Q: The target is the flagellar assembly factor FliW from Desulfitibacter, with this sequence: MILKTLRFGEIDIKEDDILQFPQGLFAFEEHKKYILVPVNDNPFFRWLQCVDEPKISFLLIDPFVIRENYYVELDDSLKEELGISKQEDVVVYTIVTLPEGDFQKSSTNLLAPLVINLSGKKAKQVLLDETRGQVKEPLFPSQDNRKVSGG

The starting minibinder is: QLSLDEQLLEIQEFLLLRNFPPAFGFPPGMSEAEKRAKIRRFIREWARRGGRSSSPEALRADIREIAR

Computed backbone of the complex, before any changes:
């Protein structure tokens, strides 16, 4: 099928590749269908493109490349909700903010990852305990002297 | 002026250089330009193979296989 998008123009997608977010994304709960779009020659990033709204897309990063010890627990409730049978079918992404004009100040929301069952095509944005990360985790922490008090 | 794709490539190269240097096996004295070139070769080949990481351990294994 042909999908119209603001960022990519018209793209040919397979209906089988559509991911279902039954609860949507935080602040975008009414939009429940998305597709992953690769970034050329860049496997760390993916675009999450809304199927029903051409203007809605989110830049995603693999959070494990930012923090080696980053972890999302797949408890029995989450596994059942997403139909997860094999852990190897699960991918985790976090949403990236790229500030206009200064990508060195980019950040990602480690507190609210997306958990995606690639085989079952179901996904959910989950909220982690605040000790697990922060909403604006810098991708370049040594390059930006943050004014946030020690925390 | 970097395009968006170029910005994302710079971020990817930085994160690989910062977080995975032992897997790349950079010899002592290798210049930053040589390290960046080795990382870019890895990125292109890894992307060609479908480039997907299920864990940091899986990524390190892919780096050792591809970037050696």
């Amino acid at each position: 099928m042909i999908l119209k998008t603001l960022r990519f123009g018209e793209i040919d997608i397979k209906e089988d590749d559509i991911l279902q977010f039954p609860q949507g994304l935080f602040a975008f709960e009414e939009h429940k269908k998305y597709i992953l779009v690769p970034v050329n020659d860049n496997p760390f990033f993916r675009w999450l493109q809304c199927v029903d709204e051409p203007k809605i897309s989110f830049l995603l990063i693999d959070p494990f490349v930012i923090r080696e010890n980053y972890y999302v627990e797949l408890d029995d409730s989450l596994k059942e909700e997403l139909g997860i049978s094999k852990q190897e079918d699960v991918v985790v992404y976090t949403i990236v903010t790229l500030p206009e004009g200064d990508f060195q100040k980019s950040s990602t929301n480690l507190l609210a990852p997306l958990v995606i069952n690639l085989s079952g095509k179901k996904a959910k944005q989950v909220l982690l305990d605040e000790t697990r990360g922060q909403v604006k985790e810098p991708l370049f922490p040594s390059q930006d002297n943050r004014k946030v008090s020690g925390g | 002026q970097l395009s968006l794709d170029e910005q994302l490539l710079e971020i990817q190269e930085f994160l690989l250089l910062r977080n995975f240097p032992p897997a790349f096996g950079f010899p002592p004295g290798m210049s930053e330009a040589e390290k960046r070139a080795k990382i870019r070769r890895f990125i292109r080949e890894w992307a060609r193979r479908g480039g997907r990481s299920s864990s940091p351990e899986a990524l390190r294994a892919d780096i050792r296989e591809i970037a050696r």

A: All the structures and outcomes here are computed predictions, not measurements.

Q: How does glutamate in place of the binder's Gln7 change affinity?

A: It probably lowers it, so the starting design remains the template, the best design so far. Gln7 rests against the target's Phe103, whereas the variant has no reliable pose. A negative charge may suit that aromatic neighbor poorly.

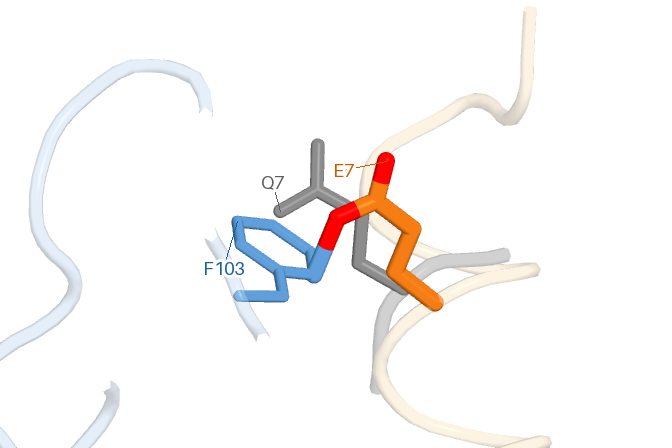
Glutamate in place of Gln7 near Phe103, with the old side chain gray, the new one orange and target residues blue. Here and below, any dashes link polar atoms that lie close in one sampled model; only those that persist from model to model count as bonds in the text.

Q: Tell me whether glutamine in place of Asn19 improves affinity.

A: No, predicted affinity is steady, and the template stays. Asn19 hydrogen-bonds to the backbone of the target's Val65; the longer glutamine only grazes Val65 and Ile66. A new salt bridge from binder Arg18 to target Asp144 may compensate.

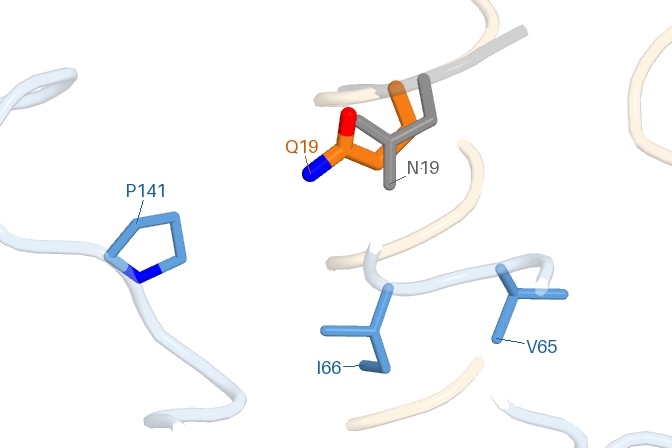
Glutamine in place of Asn19, with target Val65, Ile66 and Pro141.

Q: What happens to binding with isoleucine in place of Leu4?

A: It likely stays put, so Leu4 remains. This first-helix leucine packs against the target's Trp47, while isoleucine, equal in size but differently branched, only brushes Arg7, Trp47 and Leu98 there.

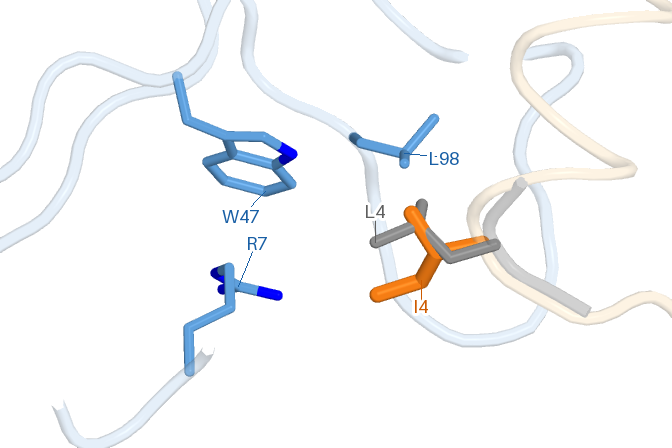
Isoleucine in place of Leu4, with target Arg7, Trp47 and Leu98.

Q: Does the variant with leucine in place of Gly51 bind more tightly than the template?

A: No, predicted binding is essentially unchanged, and glycine stays. This loop residue hardly reaches the target's Pro43, and leucine finds no lasting contact, so its extra surface apparently goes unused.

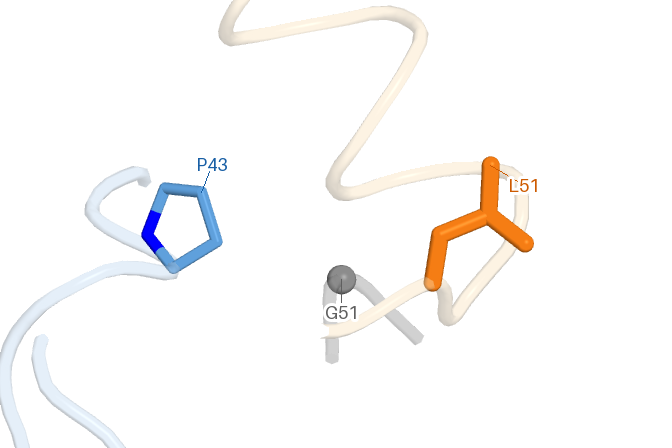
Leucine in place of Gly51, with target Pro43.

Q: What is the effect of alanine in place of Ile43?

A: Neutral, by prediction, so the template stands. Ile43, in the second helix, skims the target's Asp41 and Pro43, while alanine settles against Pro43. Bulk seems unnecessary here.

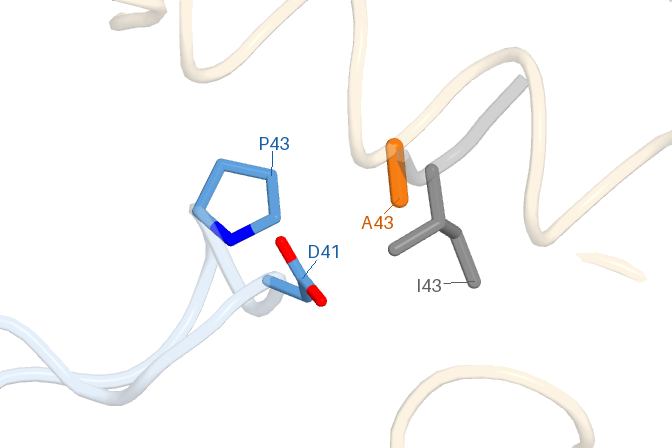
Alanine in place of Ile43, with target Asp41 and Pro43.

Q: How does arginine in place of Leu16 change affinity?

A: It probably lowers it sharply, and leucine stays. Leu16 lies against the target's Phe44, and with arginine no dependable complex emerges. A long, charged side chain presumably disrupts this hydrophobic contact.

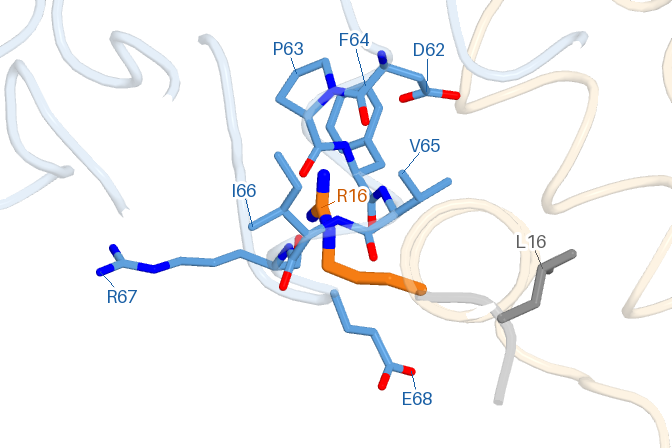
Arginine in place of Leu16, overlaid on the earlier pose, with target Asp62 through Glu68.

Q: Tell me whether affinity improves with valine in place of Leu16, serine in place of Gly51 and tryptophan in place of Arg52.

A: No, predicted affinity drops, and none is kept. The pose becomes uncertain. Gly51 and Arg52 barely reach the target in the template, so shortening Leu16 against the target's Phe44 is a plausible cause, though not an isolated one.

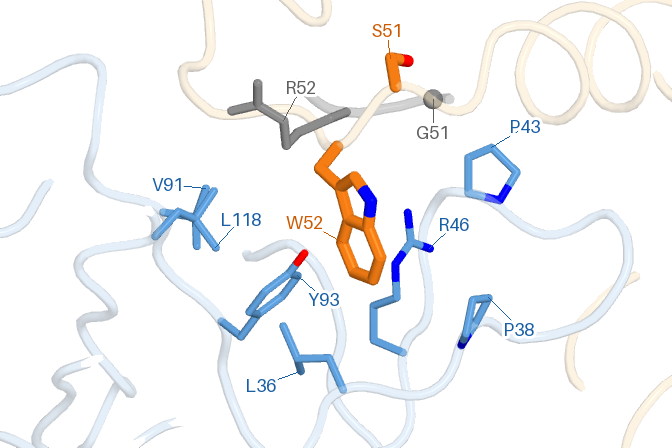
Tryptophan in place of Arg52 and serine in place of Gly51, with target residues including Pro43, Val91 and Leu118.

Q: What happens with phenylalanine in place of Leu4?

A: Binding likely goes up substantially, and this becomes the template. Leucine packs on the target's Trp47, while phenylalanine reaches both Trp47 and Phe103. Binder Leu8 also gains Phe103, although Leu2 loses it. The broad ring appears to join two target aromatics as neither leucine nor isoleucine does.

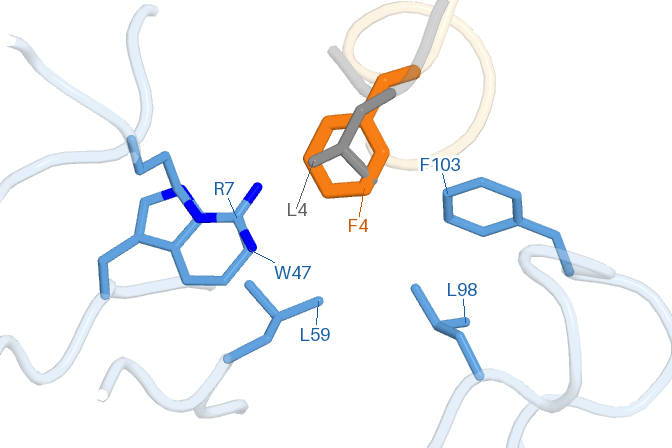
Phenylalanine in place of Leu4, with target residues including Trp47, Leu98 and Phe103.

Q: Is binding tighter with leucine in place of Phe4, aspartate in place of Ile11 and glutamate in place of Ile43?

A: No, it is predicted to be far weaker, with no credible pose, so the template holds. The variant gives up the Phe4 ring and puts charges at two nonpolar contacts. Ile11 nestles among the target's Phe45, Phe103, Leu139 and Phe140, where aspartate should be costly, but the three effects cannot be separated.

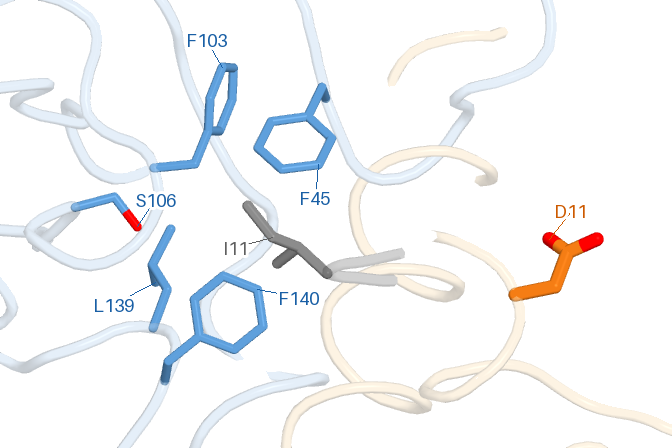
Aspartate in place of Ile11, overlaid on the earlier pose, with target Phe45, Phe103, Ser106, Leu139 and Phe140.

Q: What is the effect of serine in place of Pro56?

A: Negative, and strongly so in the prediction; the template is unchanged. Pro56, in the third helix, packs against the target's Phe64 and Glu68. Serine instead hydrogen-bonds to the backbone of Phe64 and Arg67, while binder Leu8 and Leu9 lose contact with target Asn42. These shifts do not clearly explain so large a drop.

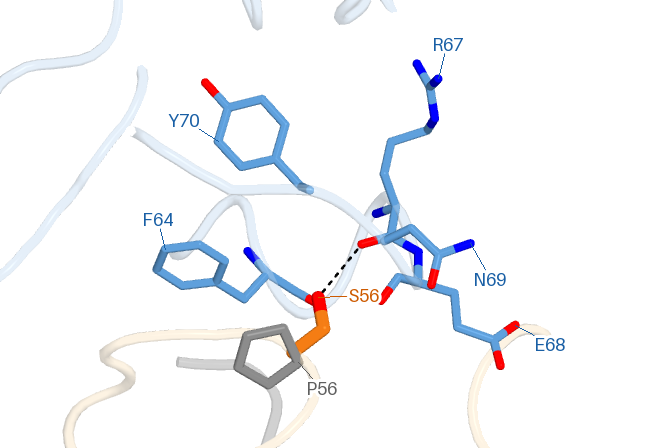
Serine in place of Pro56, with target Phe64 and Arg67 through Tyr70.

Q: How does tyrosine in place of Trp46 change affinity?

A: It probably raises it, making this the new template. Both rings pack from the second helix onto the target's Pro43 and Phe44, and binder Ala47 now reaches target Asp41. The smaller ring may let the helix sit more snugly.

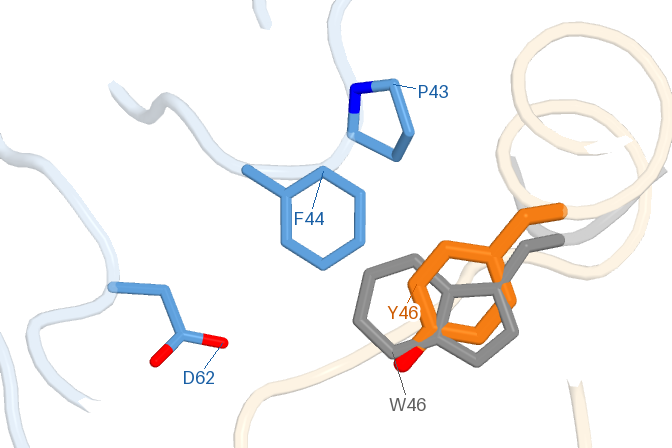
Tyrosine in place of Trp46, with target Pro43, Phe44 and Asp62.

Q: Tell me whether phenylalanine in place of Leu8 improves affinity.

A: No, predicted affinity drops, so leucine stays. Leu8 contacts the target's Phe45 and Phe103, and phenylalanine adds Val39, Asn42 and Leu59. The broader contact does not explain the loss, though the ring may crowd the site.

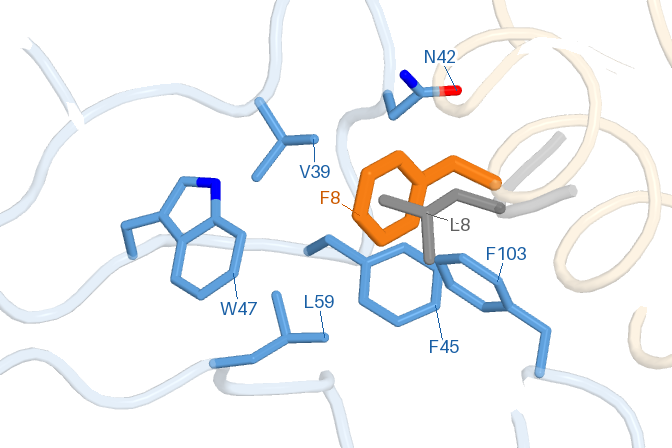
Phenylalanine in place of Leu8, with target residues including Val39, Phe45, Leu59 and Phe103.

Q: What happens with glutamate in place of Gln12, valine in place of Ser54 and serine in place of Pro56?

A: Binding likely goes up, and all three enter the template. Glu12 keeps glutamine's hydrogen bonds to the target's Asn42 and Phe44 backbone, and Val54, like serine, only skims target Phe64. Ser56 bonds to the backbone of Phe64, Arg67 and Glu68 while preserving proline's packing on Glu68. That serine fares badly alone on an earlier template, so context seems to matter, and no single substitution earns the credit.

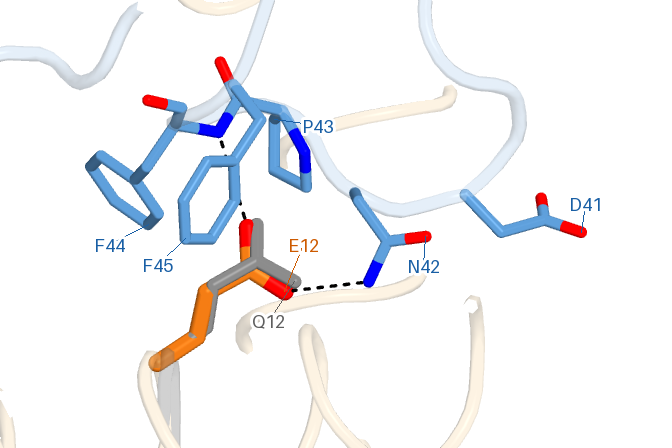
Glutamate in place of Gln12, with target Asp41 through Phe45.

Q: Is binding tighter with tyrosine in place of Ser53, leucine in place of Ser55 and leucine in place of Ser56?

A: No, predicted binding is much weaker, the pose is unresolved, and the serines stay. Ser53 hydrogen-bonds to the target's Asp62 and Ser56 to its backbone, while Ser55 just grazes Phe64. The larger side chains may both break those bonds and crowd the surface.

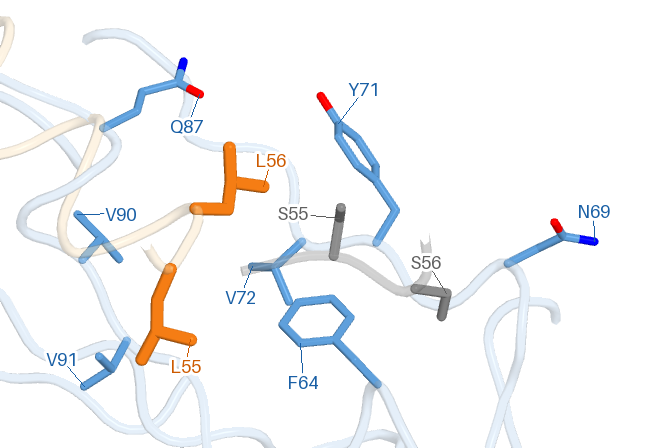
Leucines in place of Ser55 and Ser56, overlaid on the earlier pose, with target residues including Phe64, Asn69 and Tyr71.

Q: What is the effect of lysine in place of Glu12?

A: Negative, by a wide predicted margin, so glutamate remains. No trustworthy pose forms. Glutamate and glutamine can both accept hydrogen bonds from the target's Asn42 and Phe44 backbone, which lysine's charged tip cannot.

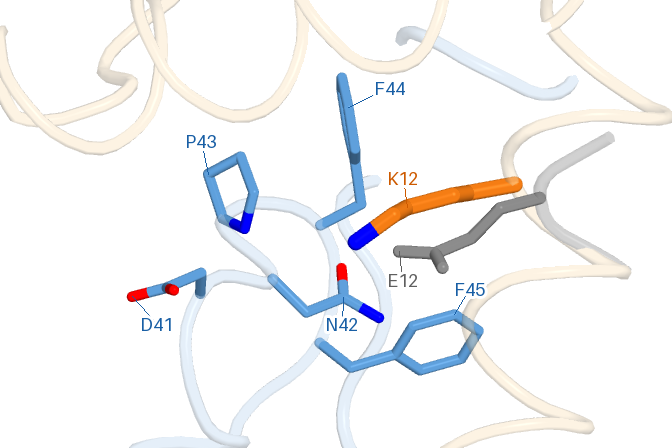
Lysine in place of Glu12, with target Asp41 through Phe45.

Q: How does valine in place of Tyr46 change affinity?

A: It probably lowers it, and tyrosine stays. Valine keeps the target's Pro43 but loses Phe44, and binder Phe4 and Leu8 slip off target Phe103. Spanning Pro43 and Phe44 seems to take a ring's reach.

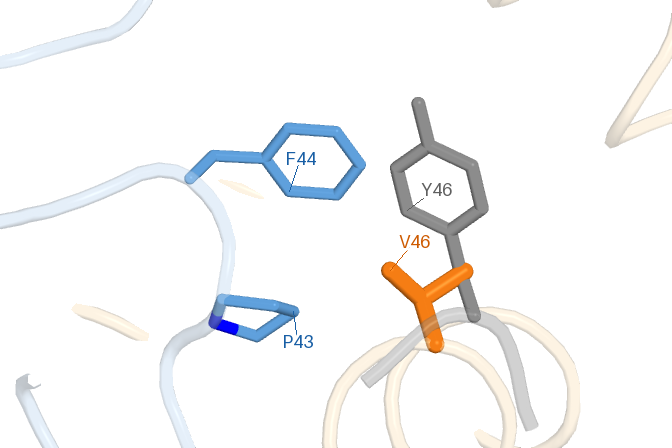
Valine in place of Tyr46, with target Pro43 and Phe44.

Q: Tell me whether affinity improves with arginine in place of Gln7, tryptophan in place of Asn19 and phenylalanine in place of Val54.

A: No, predicted affinity drops steeply, and the template stands. Arg7 still meets the target's Phe103 and Phe54 finds its Gln87, but Trp19 loses asparagine's backbone bonds to Val65 and Ile66. Binder Glu12 also loses its bond to target Asn42. Those losses may contribute, but no one substitution can be blamed.

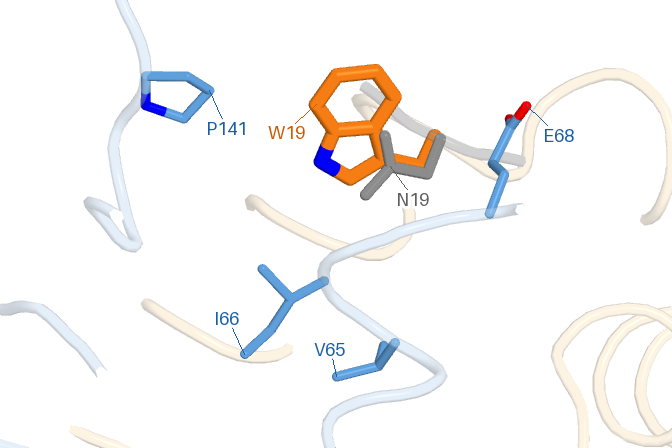
Tryptophan in place of Asn19, with target Val65, Ile66, Glu68 and Pro141.

Q: What happens with glutamate in place of Arg52, methionine in place of Val54 and threonine in place of Leu59?

A: Binding likely goes far down, without a convincing pose, so none carries forward. In this template Arg52 bonds to the backbone of the target's Glu88 and rests on Val91 and Leu118, while Leu59 covers Phe44 and Val65. Reversing the charge or shrinking the leucine could each hurt; Val54 has little contact to lose.

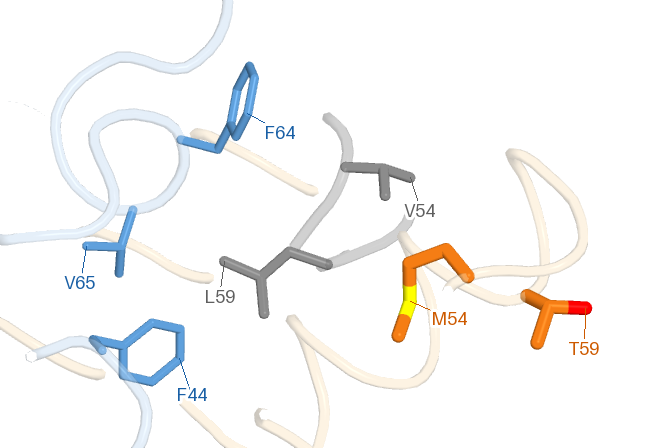
Threonine in place of Leu59 and methionine in place of Val54, overlaid on the earlier pose, with target Phe44, Phe64 and Val65.

Q: Does the variant with isoleucine in place of Leu8 bind more tightly than the template?

A: No, it is predicted to bind far more weakly, and leucine stays. Leu8 fits against the target's Asn42, Phe45 and Phe103, whereas isoleucine yields no secure pose. With phenylalanine also worse, the site seems to select for leucine's shape.

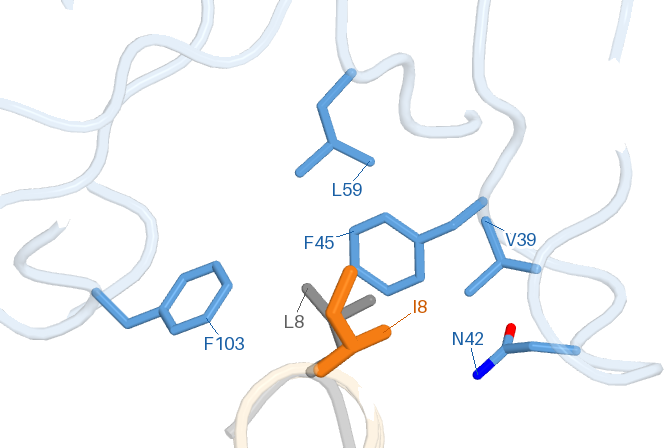
Isoleucine in place of Leu8, with target Val39, Asn42, Phe45, Leu59 and Phe103.

Q: Which design is best overall?

A: The one carrying Phe4, Glu12, Tyr46, Val54 and Ser56, which has a confidently modelled interface and is predicted to bind far better than the start: QLSFDEQLLEIEEFLLLRNFPPAFGFPPGMSEAEKRAKIRRFIREYARRGGRSVSSEALRADIREIAR

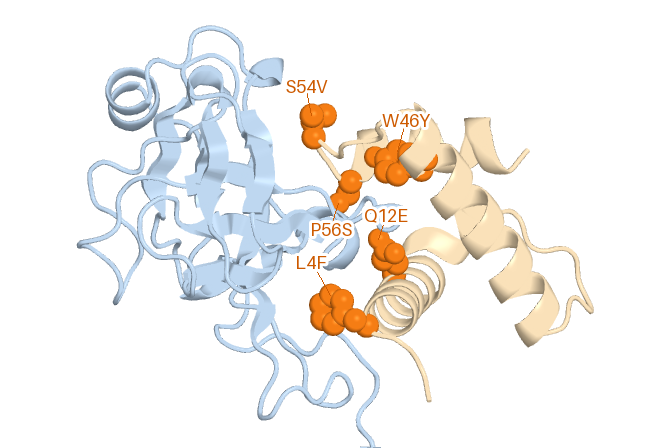
The final complex, with the target pale blue, the binder pale orange and side chains that differ from the start as orange spheres.

Q: What does this target want from a binder?

A: The predictions favor well-fitted nonpolar side chains on its aromatic surface. In the binder's first helix, that means phenylalanine at 4 spanning the target's Trp47 and Phe103, leucine at 8, and isoleucine at 11 among Phe45, Phe103, Leu139 and Phe140. Around the target's Phe44, they favor leucine at binder position 16 and tyrosine at 46, with Leu59 also packing there.

Polar contacts complete the modelled interface: a hydrogen-bond acceptor at binder position 12 for the target's Asn42 and Phe44 backbone, Asn19 and Arg52 for other backbone groups, Ser53 for target Asp62, and Arg60 for target Glu68. Serine at 56 is favored only in combination with other substitutions.

The predictions argue against glutamate at binder position 7, lysine at 12, arginine at 16, isoleucine or phenylalanine at 8, and valine at 46. Charge at 11 and bulk at 53, 55 and 56 also look unfavorable, though that evidence comes only from combined substitutions.